Minibinder edits against a maltose acetyltransferase domain-containing protein

The target was a maltose acetyltransferase domain-containing protein from Bacillota, possibly a single domain of it. Its site lay mostly near the C-terminal end of the sequence, where hydrophobic strands alternate with glycine-containing loops.

Target sequence: MNIEEEQQQHILSGAMYNDLTPELVEAREKTDFLTNRYNASFGQSASERQAILKEVLKSVGKNAHSEPTFRCEFGYNISIGDNFYANFDCVMLDGGGIEIGDNVLF

The starting design was a minibinder of 92 residues: GRITIDRASASELPDGSVLIELRYTLESDSGRTRIVDAPVILHNVDLESVRESLDEMRREAERSPDQVSPAFRPRPGNRRSAVIIIVVRVIN

All structures and binding outcomes described here were computed, and none was measured in an experiment.

In the starting model, the binder's third and fourth strands formed backbone hydrogen bonds with the target. Binder Leu42, Ala82 and Ile84 gathered around target Ile98, while binder Tyr24, Arg34 and Val36 met target Leu105. A script chose the edits. Each variant was made from, and compared with, the best design so far, called the working design.

1. The edit p.Ala82Ser ranked worse than the starting design. Ala82 sat in a binder loop, resting against target Gly96 and Ile98, and with serine there the binder could not be placed reliably. A hydroxyl may have been a poor match for the nonpolar side chain of that isoleucine.

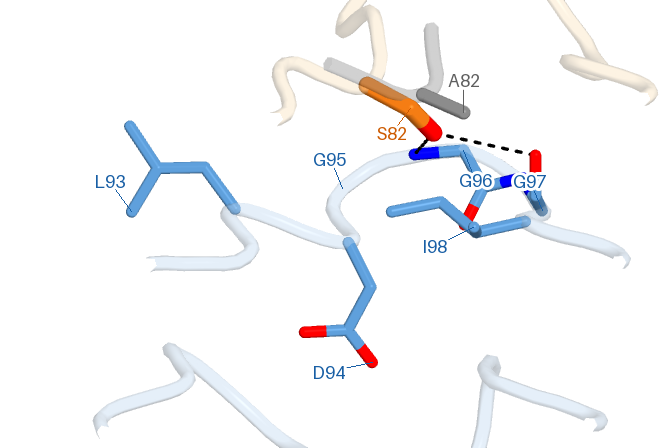
The p.Ala82Ser edit, with the old side chain in gray, the new one in orange, and target Leu93 through Ile98 in blue. Each close-up shows one of several predicted models, with close polar atoms joined by dashes; some don't hold up in repeat predictions, and the text doesn't count them.

2. With p.Arg80Ile, the design came out behind in the prediction. This binder loop arginine had lain against target Gly95 and hydrogen-bonded to its backbone. The variant gave no dependable pose, but a branched hydrocarbon side chain plausibly suited exposed backbone less well than a flexible hydrogen-bond donor did.

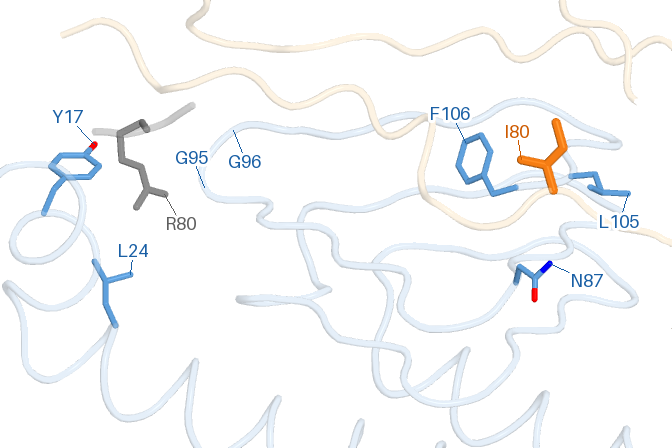
The p.Arg80Ile variant laid onto the earlier pose, with target residues including Tyr17, Gly95 and Gly96.

3. The edit p.Ala82Leu was predicted to be harmful. It put a larger nonpolar group where the binder's alanine had touched target Gly96 and Ile98, and the arrangement of the complex became uncertain. The space beside the target's glycine loop was probably too tight for leucine.

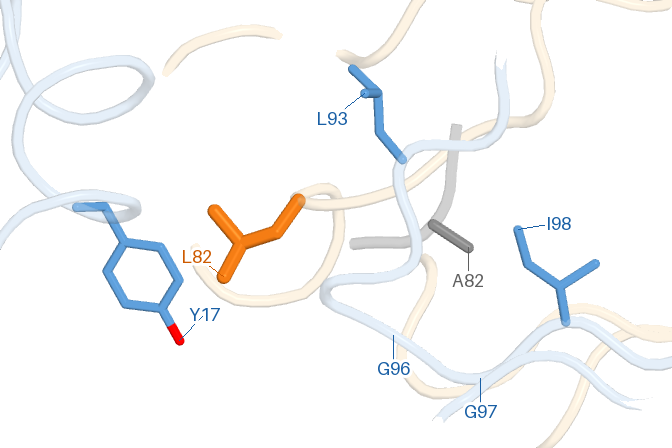
The p.Ala82Leu variant overlaid on the earlier pose, near target Tyr17, Leu93 and Gly96 through Ile98.

4. In the binder's third strand, p.Pro39Thr ranked far lower. Proline had shared a backbone hydrogen bond with target Gly101, and no trustworthy pose emerged with threonine. Threonine has the same backbone carbonyl, so that bond alone did not explain the loss. The proline ring may have held the strand in a shape suited to pairing.

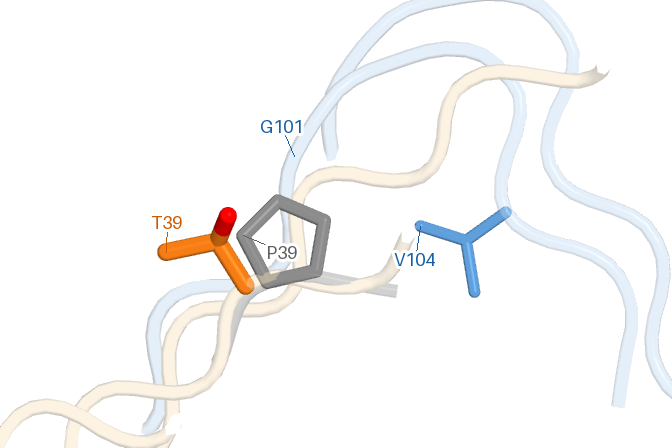
The p.Pro39Thr variant on the earlier pose, beside target Gly101 and Val104.

5. The edit p.Ala82Thr was predicted to destabilize the complex. The binder loop's contact with target Gly96 and Ile98 gave way to an unresolved pose. Threonine brings both a hydroxyl and a branch close to the backbone, and either could have disturbed a snug fit made by a methyl group.

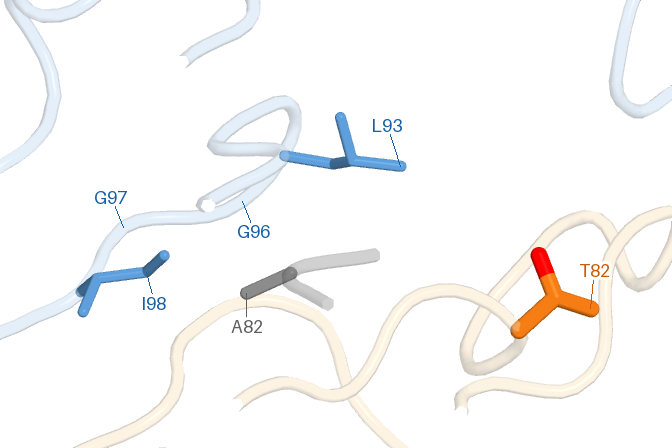
The p.Ala82Thr variant superimposed on the earlier pose, with target Leu93, Gly96, Gly97 and Ile98.

6. The variant p.His43Ala came out far behind. From the binder's third strand, histidine had paired its backbone with target Gly97, leaned on that glycine and hydrogen-bonded to target Glu99. The alanine variant had no reliable placement, which suggested that the ring's packing and polar contact mattered alongside the backbone pairing.

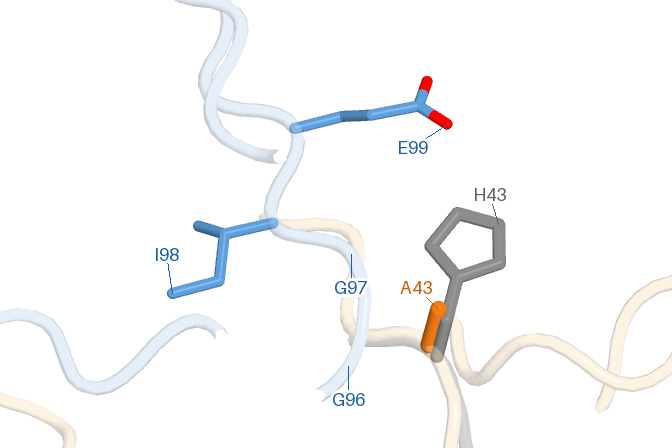
The p.His43Ala variant laid onto the earlier pose, next to target Gly96 through Glu99.

7. In the binder's fourth strand, p.Ile84Lys ranked lower. The isoleucine had made a hydrophobic contact with target Ile98, whereas the lysine variant could not be positioned with confidence. Bringing a charge into this nonpolar cluster likely carried a cost, since lysine would have to shed some of its surrounding water.

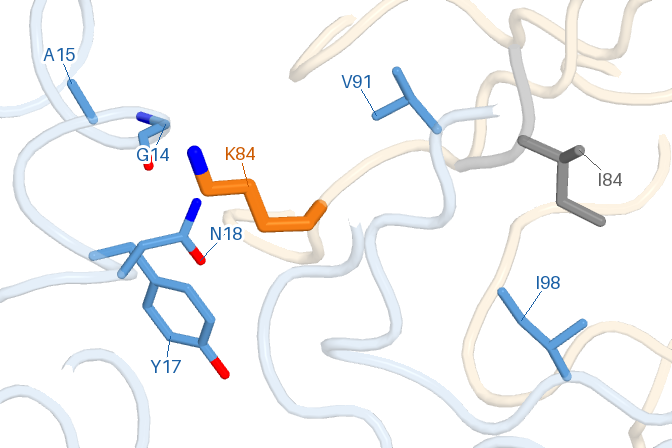
The p.Ile84Lys variant on the earlier pose, with target residues including Tyr17, Val91 and Ile98.

8. The edit p.His43Pro was predicted to be very harmful. The binder's histidine had engaged target Gly97 and Glu99, and the proline model was too uncertain to assign contacts. Proline lacks both a polar side chain and the backbone amide hydrogen used in strand pairing, so it may have undermined both kinds of interaction.

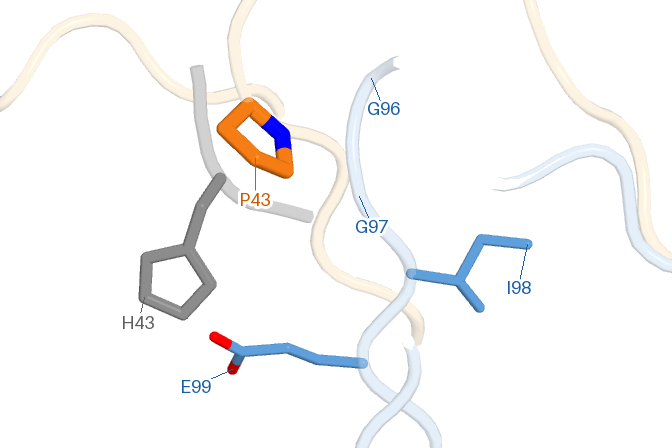
A close-up of p.His43Pro with target Gly96, Gly97, Ile98 and Glu99.

9. In the binder's second strand, p.Leu26Val ranked worse. Leucine had only grazed target Leu105, yet the valine variant lacked a dependable pose. So faint a contact did little to explain the result, and the shorter side chain may instead have altered the binder's own packing.

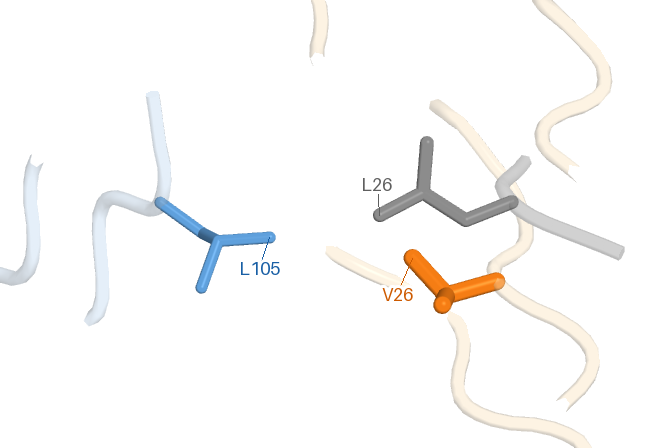
A close-up of p.Leu26Val with target Leu105.

10. The edit p.His43Glu was predicted to destabilize the complex greatly. It placed an acidic side chain where the binder had covered target Gly97 and hydrogen-bonded to target Glu99, and no clear binding mode remained. Repulsion between the glutamates was possible, but uncharged replacements had also fared badly, making loss of the histidine the simpler inference.

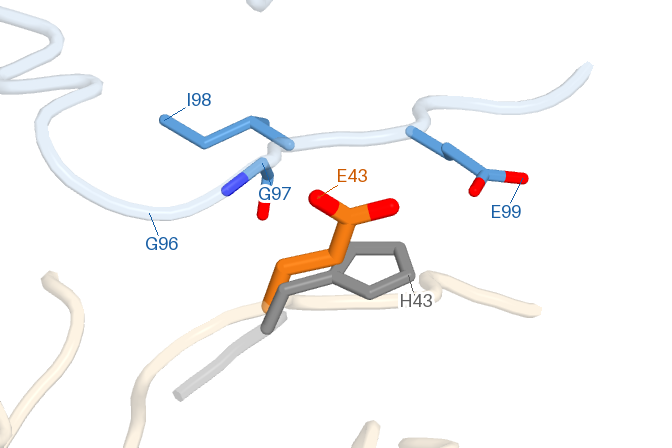
The p.His43Glu variant overlaid on the earlier pose, near target Gly96 through Glu99.

11. With p.Leu42Lys, the design ranked far worse. This leucine in the binder's third strand had been seated against target Ile98, and lysine left the pose in doubt. As with binder Ile84, the result suggested that the surface around that target residue favored hydrocarbon over charge.

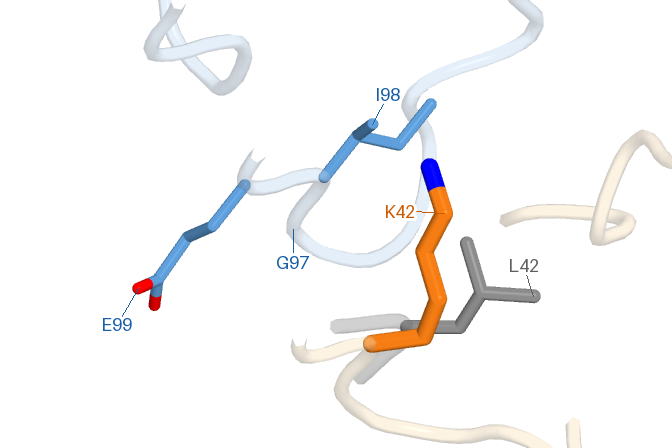
The p.Leu42Lys variant on the earlier pose, beside target Gly97, Ile98 and Glu99.

12. The variant p.His43Val fell far behind in the prediction, and the starting design remained the working design. No credible pose replaced the one in which histidine met target Gly97 and Glu99. Valine generally suits strands, so strand preference was apparently not enough. Every replacement tried here lacked the flat, hydrogen-bonding ring.

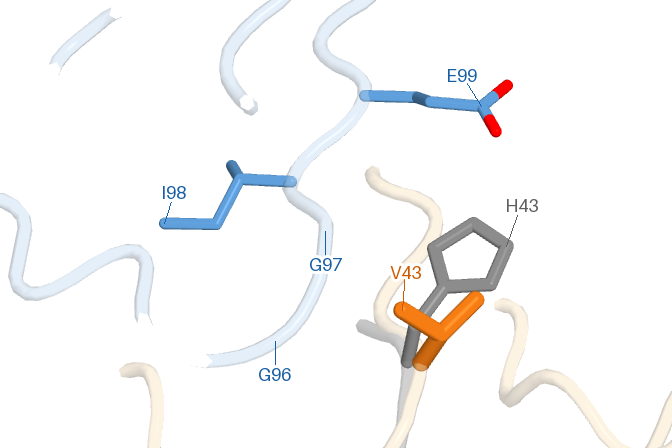
The p.His43Val variant superimposed on the earlier pose, with target Gly96 through Glu99.

13. The edit p.Gly77Leu ranked far higher and entered the working design. Neither glycine nor leucine at this binder loop position kept a steady contact with the target. Elsewhere, binder Arg79 gained packing and a salt bridge with target Asp19, and binder Ala38 gained contact with target Phe106, while binder Arg80 stopped resting on target Gly95. Leucine allows fewer backbone shapes than glycine, so it may have settled the loop in a form that presented Arg79 to the acidic side chain.

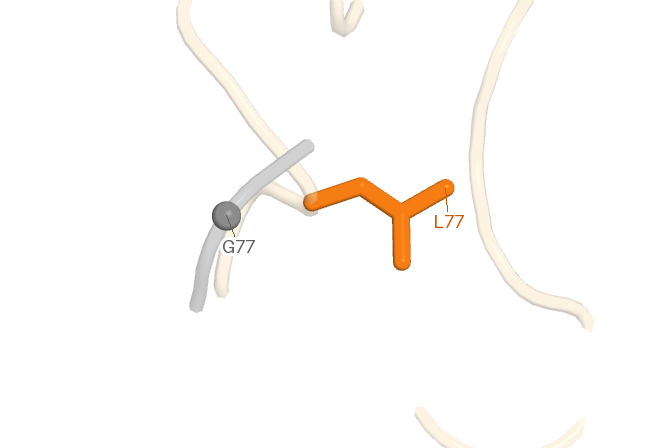
The p.Gly77Leu edit, with the old binder laid onto the new pose and no target residue close enough to draw.

14. Against the updated working design, p.Val83Ser was predicted to be strongly harmful. In the binder's fourth strand, serine kept both the backbone hydrogen bond and the packing that valine had made with target Leu93, but binder Ala38 lost its contact with target Phe106. A small polar side chain probably covered the leucine less well and supported the strand less firmly. Valine was retained.

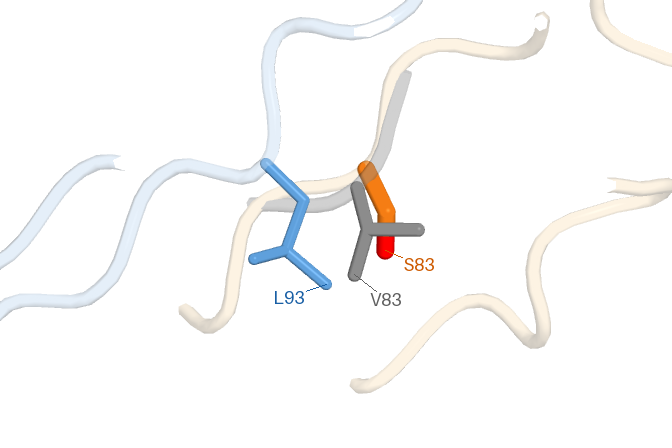
A close-up of p.Val83Ser with target Leu93.

15. The variant p.Val88Ile came out ahead, and the edit was carried forward. This loop position, beyond the binder's fourth strand, had no lasting target contact with either side chain, so the contacts did not explain the gain. The extra carbon may have improved packing within the binder.

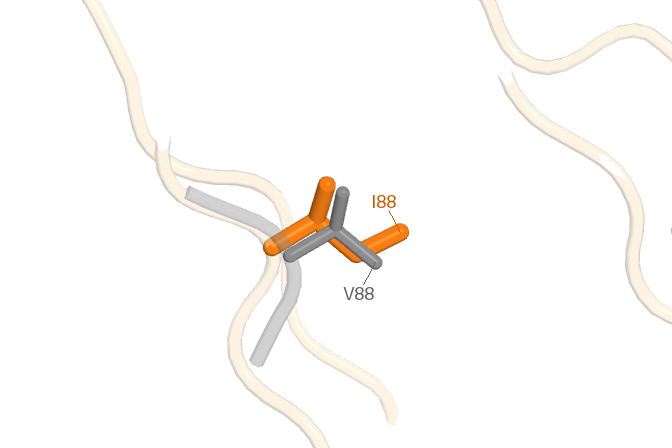
A close-up of p.Val88Ile, with no target residue near enough to be shown.

16. Near the binder's C-terminus, p.Ile91Leu was predicted to be helpful and was kept. The loop isoleucine had brushed target Tyr85, Asn87 and Leu105, whereas leucine made no persistent contact. Moving the branch away from the backbone might have eased a local strain, although the contacts offered no clear reason.

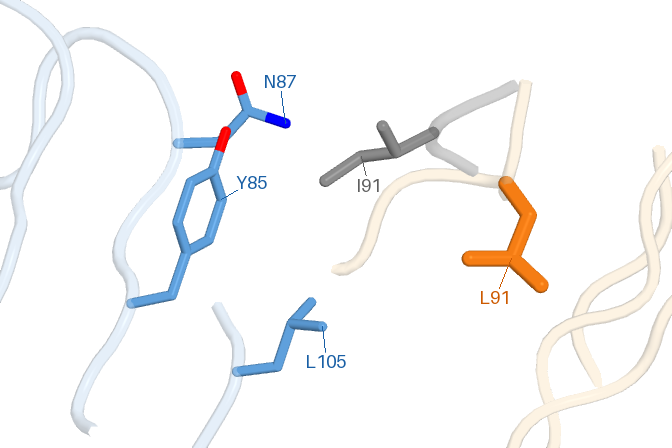
A close-up of p.Ile91Leu with target Tyr85, Asn87 and Leu105.

17. Applied to this working design, p.Ala82Ser ranked far lower and was not kept. The binder's alanine had nestled against target Gly96 and Ile98. Serine still touched Ile98, but traded the glycine packing for hydrogen bonds to the backbone of target Gly96 and Gly97. Those bonds may not have repaid the cost of taking a hydroxyl out of water, a reading consistent with the same edit's loss in the starting design.

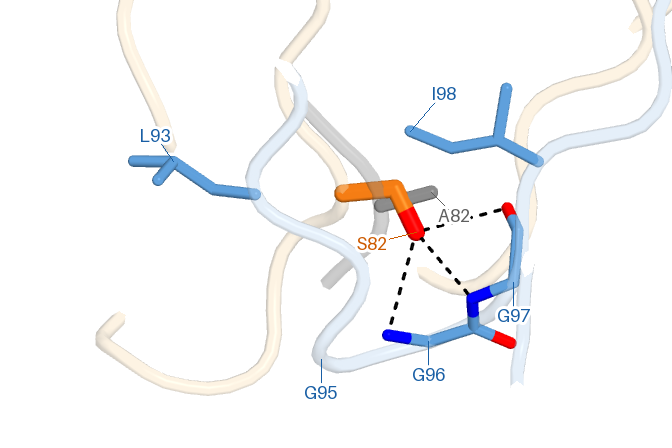
A close-up of p.Ala82Ser with target Leu93 and Gly95 through Ile98.

The best design overall was p.Gly77Leu + p.Val88Ile + p.Ile91Leu. It ranked far better than the start, and its interface was predicted with confidence.

Final sequence: GRITIDRASASELPDGSVLIELRYTLESDSGRTRIVDAPVILHNVDLESVRESLDEMRREAERSPDQVSPAFRPRPLNRRSAVIIIVIRVLN

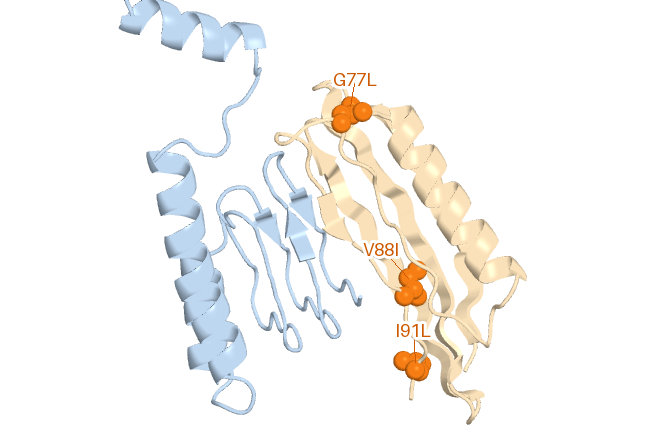
The whole final complex, with the target in pale blue, the binder in pale orange and the side chains that differ from the start as orange spheres.

The predictions favored a binder that paired its strands with the target's backbone. In the final model, binder Pro39, Ile41 and His43 bonded to target Gly101, Glu99 and Gly97, respectively, while binder Val83 and Ile85 bonded to target Leu93 and Val91. Nonpolar packing accompanied this pairing, with binder Leu42 and Ala82 on target Ile98, and binder Ile84 now on target Met92. Binder Val36, Ala38, Val40 and Ile86 covered hydrophobic target residues between Ile100 and Phe106, though these positions were never varied.

Among the binder side chains tested, the predictions preferred proline at 39, histidine at 43 within reach of target Glu99, hydrophobic residues at 42, 83 and 84, and a small nonpolar alanine at 82. They also favored keeping binder Leu26 and Arg80, and the best design had binder Arg79 paired with target Asp19. The things to avoid were lysine in the hydrophobic cluster, added bulk or polarity at 82, serine at 83, and loss of the histidine at 43 or proline at 39. All the predicted gains came from binder loop residues without steady target contacts, Leu77, Ile88 and Leu91, so the results favored preserving the central interface and adjusting the loops around it.